Client: An arginine stands out on one strand of my target, a bacterial DUF6504 domain-containing protein, where my antibody Fv meets it with both chains.

The target is: MTFETIDEPIEVITYFDKKQMKPIRFRWRDRAYRVAAINGIWYDIKGRNREYHFHVATRESGSFELIYDSGDFVWKLGRVCLDD

The starting Fv is: VH: EVQLQQSGPELVQPGASVKISCKTSGYSLFGYIIHWVKQSHGKSLEWIGGIQTGSGKTSYKQSFKDKATLTVDKSSSTAYMELNSLTSEDSAVYYCATNALEYWGQGTLVTVSA VL: DILLTQSPAILSVSPGERVSFSCRASQSIKVYLHWFQQRINGSPRLLIEYVSFLTSGIPSRFSGSGSGTDFTLTINSVESEDIADYYCQQDLDEVTTFGSGTKLEIK

Predicted complex (target, then binder):
């Protein structure tokens, strides 16, 4: 498995499913990536805020770490897996 | 900026095959999906299938599984759709589009002569 | 297969009027509903994704609403450049489908 750190802001369409926030589509460098599965969710404490990490697989093939900052209400792309 | 350039119009005989190209310009470090969409004159859009350019994995609408074959040439950033055993019902404009259908080619007119 | 039914087939309105396009799904597609515009001799153009999110460069007179099975595209004040066919599209799963389309005409 090969990972690359990107650390770029991204646009994310997010759907709230009664009990859970779900990223469903993100846009990175003018391309849309549609989430096929959320393989892991965890959070980290950053100051007085939480930073939520979503490990996702996309329909376009690939694995991505989407990071939500609950303090600023923004998303960024963390790491990407270059398996293909 | 993503652009998709399709091959020009085709006039073909019944029973023949045709291969349409869709060349992608713009930057990509990863594969993406190229979708193909049929539009017969005066009718709605109909999804044919898609191909993941990285893996070559394809998916097809059931009604097109025996009609269309999707391939990709990574070195030229060009996707192809081959339509076999053409009939007049295959006469249409065929589009390629990316990922969530956010970028589209200009369309390729295929006319199957009677 | 998920069927998308659009109504009416033709909308004929005067410039400046408000117009609404209906799309009904044969089963729930949650919010996986998108809208496309196609002008004569043009390629389809993505207007709205996921019910209500306008694509970059789309005028604010366009809006979308709905969820589940019933969805609406609205043009608040129709302009002559809006003469086109409008399609809904769903991608809840791998197999995507388009609606039958609604033609917008301006008197």
């Amino acid at each position: 498995m090969t990972f690359e750190t990107i650390d770029e802001p991204i646009e994310v369409i997010t759907y709230f499913d009664k009990k859970q926030m779900k990223p469903i589509r993100f846009r990175w460098r003018d391309r849309a990536y549609r989430v096929a599965a959320i393989n892991g969710i965890w959070y980290d404490i950053k100051g007085r805020n939480r930073e939520y990490h979503f490990h996702v697989a996309t329909r376009e093939s690939g694995s991505f770490e989407l990071i939500y900052d609950s303090g600023d209400f923004v998303w960024k792309l963390g790491r990407v897996c270059l398996d293909d | 900026e993503v652009q998709l350039q399709q091959s020009g119009p085709e006039l073909v005989q019944p029973g023949a095959s045709v291969k349409i190209s869709c060349k992608t310009s713009g930057y990509s470090l990863f594969g993406y999906i190229i979708h193909w969409v049929k539009q017969s004159h005066g009718k709605s859009l109909e999804w044919i299938g898609g191909i993941q350019t990285g893996s070559g994995k394809t998916s097809y609408k059931q009604s097109f599984k025996d009609k269309a074959t999707l391939t990709v040439d990574k070195s030229s950033s060009t996707a192809y759709m081959e339509l076999n055993s053409l009939t007049s019902e295959d006469s249409a404009v065929y589009y390629c589009a990316t990922n969530a259908l956010e970028y589209w080619g200009q369309g390729t007119l295929v006319t199957v002569s009677a | 297969d998920i069927l998308l039914t659009q109504s009416p087939a033709i909308l004929s309105v005067s410039p400046g009027e408000r117009v609404s396009f209906s799309c009904r799904a044969s089963q729930s597609i949650k919010v996986y509903l998108h809208w496309f515009q196609q002008r004569i001799n043009g390629s389809p153009r993505l207007l709205i994704e996921y019910v209500s999110f306008l694509t970059s460069g789309i005028p604010s007179r366009f809006s979308g609403s709905g969820s589940g099975t019933d969805f609406t595209l609205t043009i608040n004040s129709v302009e002559s450049e809006d003469i086109a066919d409008y399609y809904c599209q769903q991608d809840l799963d791998e197999v995507t489908t388009f609606g039958s389309g609604t033609k917008l005409e301006i008197k």

Consultant: That is target R34, with each chain numbered sequentially rather than by an antibody scheme. It pairs with light-chain D91 and lies against heavy-chain A100. Every structure and binding change here is computed, from a model's assessment of each variant's interface, and none is measured.

Client: Is binding diminished in the variant with heavy-chain A100L and light-chain D91G?

Consultant: Yes, it is predicted to be diminished. Leucine still rests against target R34, and glycine keeps the backbone hydrogen bond to target R59, but the salt bridge to R34 disappears. That lost charge pair is a plausible cause, though neither substitution is tested alone.

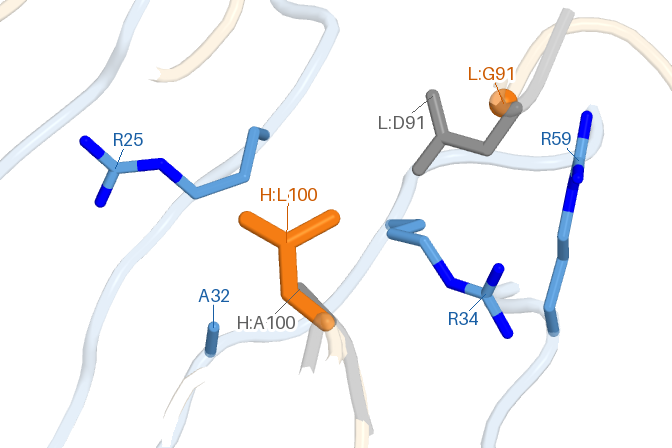
Heavy-chain A100L and light-chain D91G near target R34 and R59, with old side chains gray, new ones orange and target residues blue. Here and below, any dashes link polar atoms that lie close in one sampled model; some don't hold up in repeat predictions, and the text doesn't count them.

Client: Is binding preserved, improved or reduced following heavy-chain Y27V and G31D?

Consultant: Reduced, the model predicts. Valine gives up the tyrosine's faint contact with target R31, while aspartate adds hydrogen bonds to target R31 and S61. Heavy-chain N99 and Y103 lose their bonds to target R34 and D30, which may outweigh the gains.

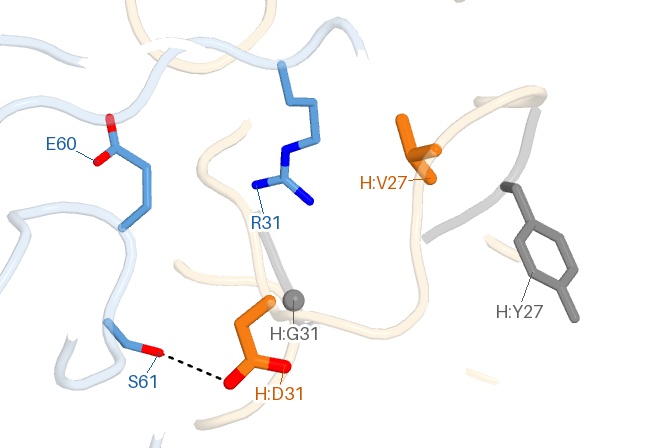
Heavy-chain G31D and Y27V beside target R31, E60 and S61.

Client: Would heavy-chain G31F, I33V and A100P with light-chain D91S hurt the grip?

Consultant: Yes, predicted binding weakens greatly. The model cannot place this variant reliably, so there are no new contacts to read. The original residues lie against target E60 and R34, and serine cannot replace aspartate's charge, but the blame cannot be divided.

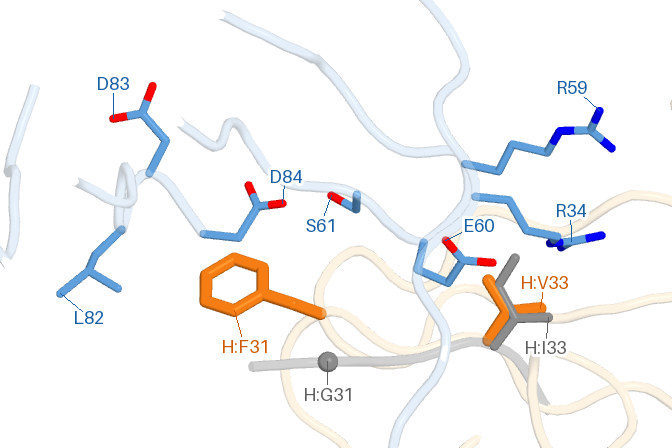
Heavy-chain G31F and I33V laid onto the earlier design's pose, near target R59, E60 and S61.

Client: Describe how the variant with heavy-chain F30L and light-chain F53H binds compared with the starting design.

Consultant: It is predicted to bind more tightly and becomes the best design so far. Leucine keeps the phenylalanine's contacts with target W28, V80 and L82 and adds F64, while neighboring heavy-chain L29 reaches W28. A smaller, flexible side chain may settle better into this hydrophobic patch. Histidine retains the contact with target I13 and could also contribute.

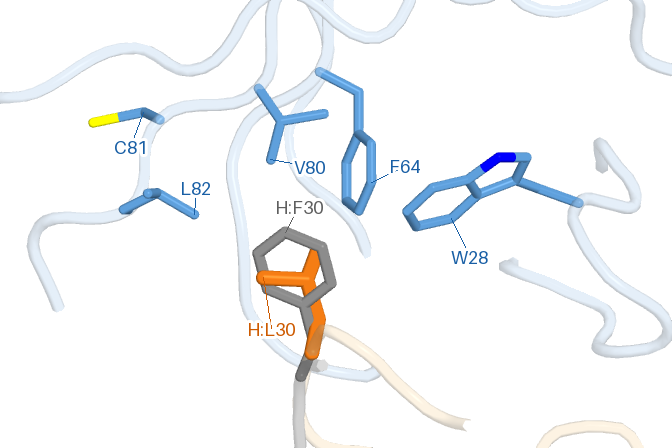
Heavy-chain F30L among target W28, F64, V80 and L82.

Client: Is binding diminished by adding heavy-chain Q52K and light-chain K30E?

Consultant: No, it is predicted to be enhanced, and both substitutions join the best design so far. Lysine bonds to the backbone of target R59, as glutamine does, and light-chain position 30 has no lasting contact either way. The contacts explain little, though swapping a positive charge for a negative one there may suit an arginine-rich surface.

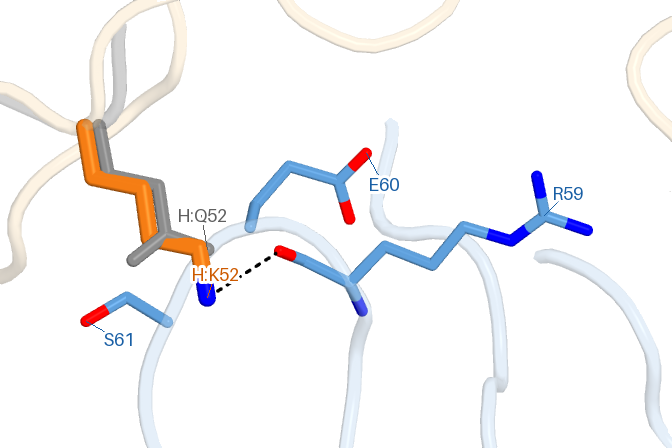
Heavy-chain Q52K beside target R59, E60 and S61.

Client: Is binding preserved, improved or reduced following heavy-chain Y27W and Y103R?

Consultant: Sharply reduced, by prediction. Arginine replaces a hydrogen bond to the backbone of target D30 with a salt bridge to that residue. However, tryptophan finds no stable contact, and heavy-chain V2, S28 and L29 lose their packing against target R31 and W28. A new salt bridge does not guarantee a better interface.

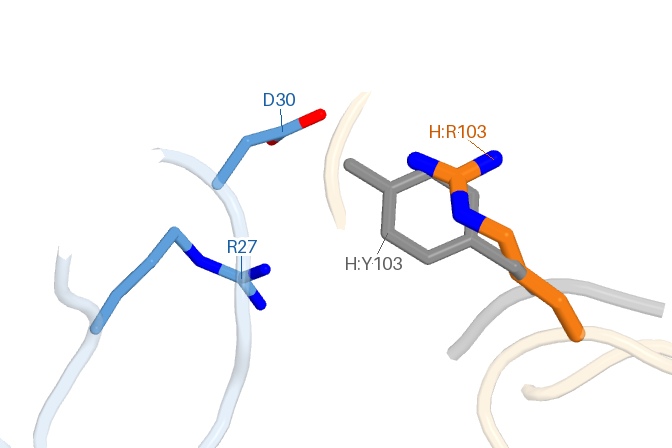
Heavy-chain Y103R near target R27 and D30.

Client: Would heavy-chain Y32S and G56D hurt the grip?

Consultant: Yes, the expected binding is much weaker. Serine hydrogen-bonds to target R31 where tyrosine lies against it, and position 56 stays clear of the target. An aromatic ring offers arginine a broad surface that serine lacks, which may matter here.

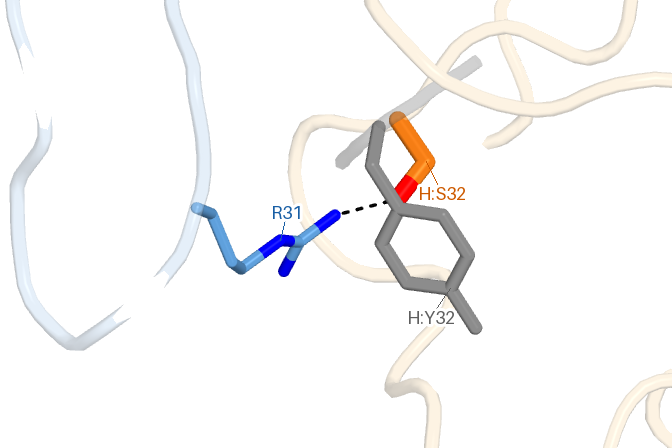
Heavy-chain Y32S beside target R31.

Client: How does the variant with heavy-chain S28K, Y32F and K52H plus light-chain V51I compare with the best design so far?

Consultant: It is predicted to bind far more weakly. Phenylalanine keeps the packing on target R31, but lysine loses serine's contact there, perhaps through charge repulsion. Histidine moves the backbone bond from target R59 to E60, and light-chain position 51 remains out of contact. No single culprit emerges.

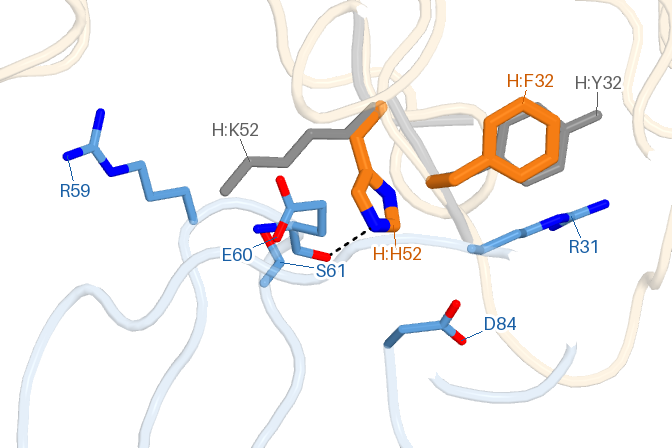
Heavy-chain K52H and Y32F with target R31, R59, E60 and S61.

Client: Is binding diminished with heavy-chain L29I and light-chain Y50N?

Consultant: No, predicted binding is essentially undiminished, though with no gain the pair is not carried forward. Isoleucine keeps leucine's contacts with target W28 and L82. Asparagine still touches target I13 and I24 and hydrogen-bonds to R25 instead of packing on it, so the tyrosine ring seems dispensable in this pairing.

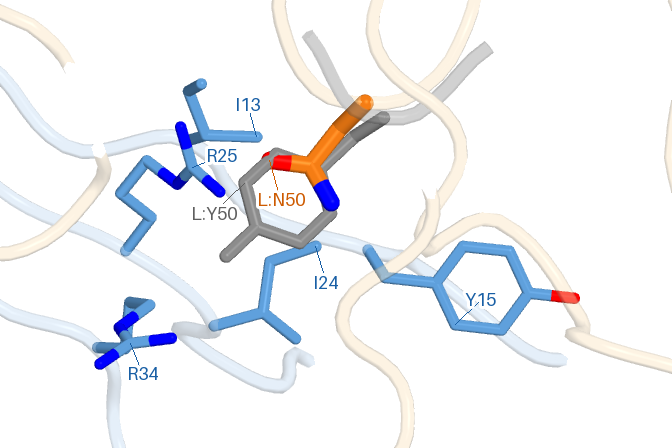
Light-chain Y50N near target I13, I24 and R25.

Client: Is binding preserved, improved or reduced following heavy-chain L29K and K52N?

Consultant: Greatly reduced in the prediction. Lysine leaves target W28 and L82 and only grazes R31, while heavy-chain L30 loses target F64. Asparagine bonds to target E60 and S61 instead of R59. A charge probably suits the hydrophobic patch poorly, although either substitution could contribute.

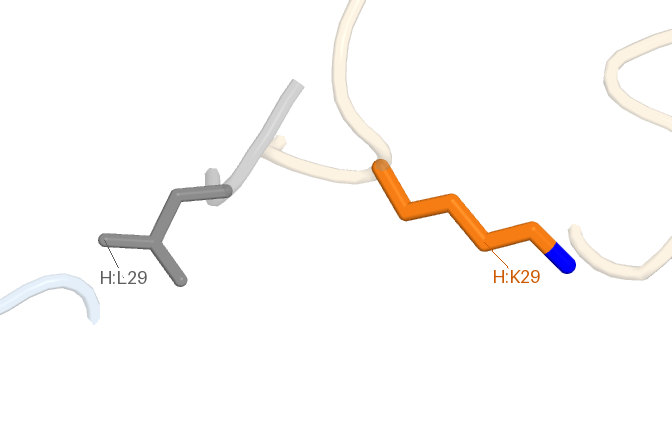
Heavy-chain L29K, with the old binder laid onto the new pose and no target residue close enough to draw.

Client: Would heavy-chain L30W and N99F hurt the grip?

Consultant: Yes, they are expected to weaken it. Tryptophan keeps target F64 and L82 but trades W28 and V80 for Y33 and S61. Phenylalanine lies against target R31, abandoning asparagine's hydrogen bonds to A32 and R34. Added bulk apparently cannot make up for those bonds.

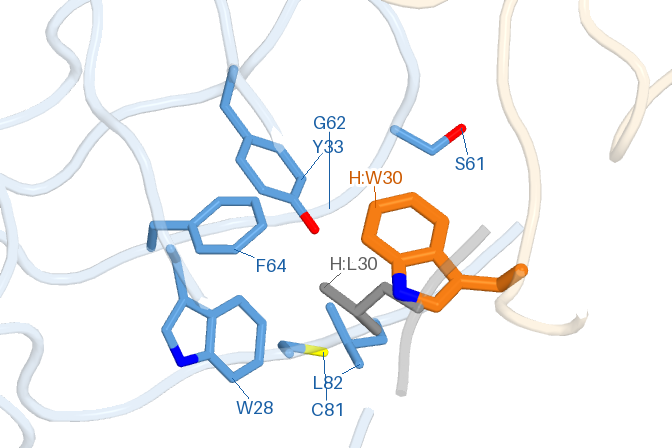
Heavy-chain L30W among target W28, Y33, S61, F64 and L82.

Client: Describe how the variant with heavy-chain S28M and N99G compares.

Consultant: Its modelled binding is far weaker than that of the best design so far. Methionine only brushes target R31, and glycine loses the bonds to target A32 and R34, scarcely reaching E60. Both replacements of N99 remove those bonds, suggesting that its small amide helps anchor the loop, though each comes with another substitution.

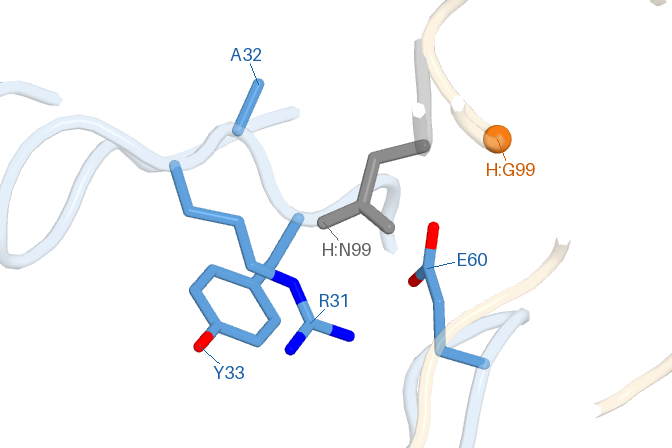
Heavy-chain N99G near target A32, Y33 and E60.

Client: Is binding diminished with light-chain Y32V and Y50F?

Consultant: Yes, severely, the model predicts. Valine loses tyrosine's slight contacts with target I24 and R59. Phenylalanine keeps target I24 and R25 but exchanges I13 for R34. Since the tolerated asparagine at position 50 retains I13, that contact may matter, as may the ring at position 32.

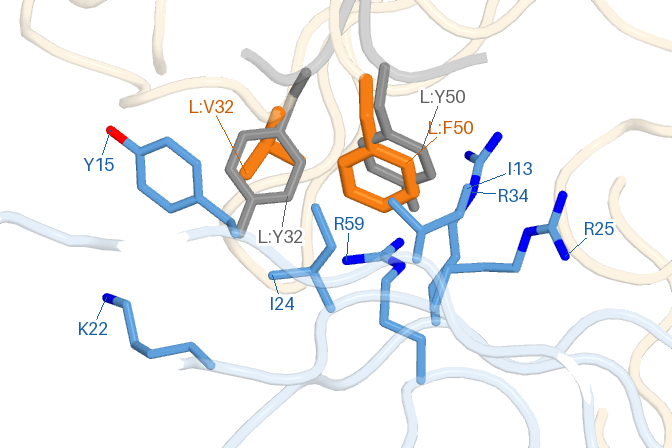
Light-chain Y50F and Y32V near target I13, I24, R25, R34 and R59.

Client: Is binding preserved, improved or reduced following heavy-chain Y27E and light-chain E49D?

Consultant: Predicted binding is greatly reduced. Glutamate, like the tyrosine, only skims target R31 and forms no salt bridge. The shorter aspartate keeps the salt bridge to target R25 but no longer packs on I13, so length may count at position 49 as well as charge.

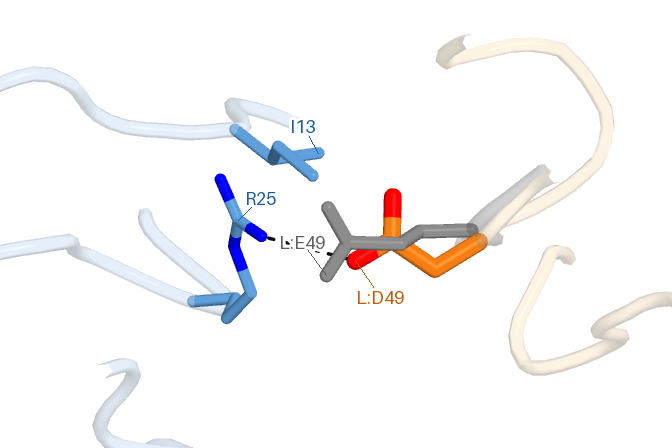
Light-chain E49D beside target I13 and R25.

Client: Would heavy-chain Y27D, I33L, G54R and A100L hurt the grip?

Consultant: No, they are predicted to improve it, giving a new best design so far with a shifted pose. Aspartate turns a marginal contact into a salt bridge with target R31. L33 adds target R59 to its E60 contact, R54 reaches target L82, and L100 spreads beyond target R34 to R25, A32 and Y33. Heavy-chain K52 now pairs with target D84.

Heavy-chain V2, S28 and L29 lose their packing, as in several weaker variants, so that loss alone is not decisive. A100L also appears in the weaker variant with light-chain D91G, so credit belongs to the combination.

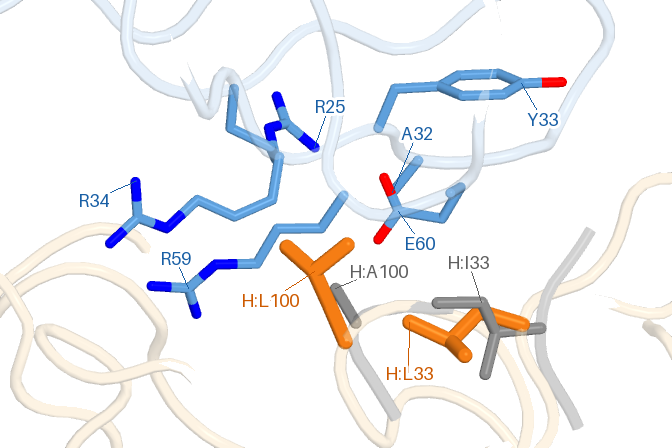
Heavy-chain A100L and I33L against target R25, A32, Y33, R34, R59 and E60.

Client: How does the variant with heavy-chain Y32N and E102Q compare with that design?

Consultant: It is predicted to bind more weakly. Asparagine leaves target R31 for Y33 and E60. Glutamine exchanges the salt bridge with target R27 for hydrogen bonds to the backbone of D30 and A32. Neutral bonds seem a poor trade for those arginine contacts.

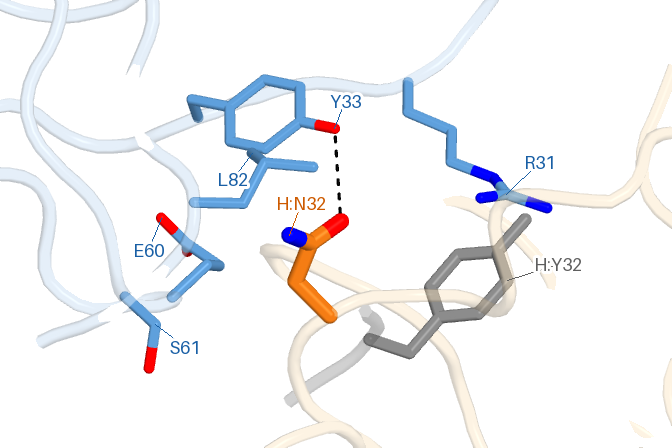
Heavy-chain Y32N near target R31, Y33 and E60.

Client: Which design is best overall?

Consultant: The one carrying heavy-chain Y27D, F30L, I33L, Q52K, G54R and A100L with light-chain K30E and F53H. Its interface is modelled confidently, and its predicted binding is far better than the starting design's.

Its sequence is: VH: EVQLQQSGPELVQPGASVKISCKTSGDSLLGYLIHWVKQSHGKSLEWIGGIKTRSGKTSYKQSFKDKATLTVDKSSSTAYMELNSLTSEDSAVYYCATNLLEYWGQGTLVTVSA VL: DILLTQSPAILSVSPGERVSFSCRASQSIEVYLHWFQQRINGSPRLLIEYVSHLTSGIPSRFSGSGSGTDFTLTINSVESEDIADYYCQQDLDEVTTFGSGTKLEIK

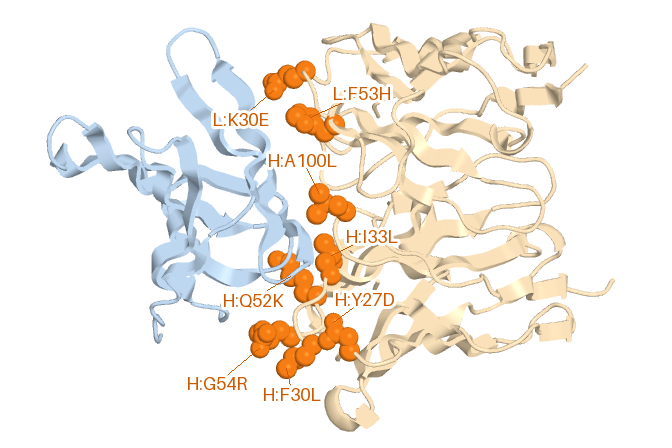
The final complex, with the target pale blue, the binder pale orange and side chains that differ from the start shown as orange spheres.

Client: What does this target want from a binder?

Consultant: The predictions favor acidic partners for its arginines: heavy-chain D27 and E102 for target R31 and R27, and light-chain E49 and D91 for target R25 and R34. Heavy-chain K52 supplies the opposite charge for target D84. They also favor an amide at heavy-chain 99 for the backbone of target A32, tyrosine at heavy-chain 32 against target R31, and leucines at heavy-chain 33 and 100 for packing. Light-chain 49, 50 and 53 cover target I13, while the backbone of light-chain 91 to 93 holds target R59.

They lean against stripping those acids of charge, shortening light-chain E49, replacing heavy-chain N99, shrinking either chain's Y32, or putting lysine at heavy-chain 28 or 29. Because every variant combines substitutions, each preference remains an inference.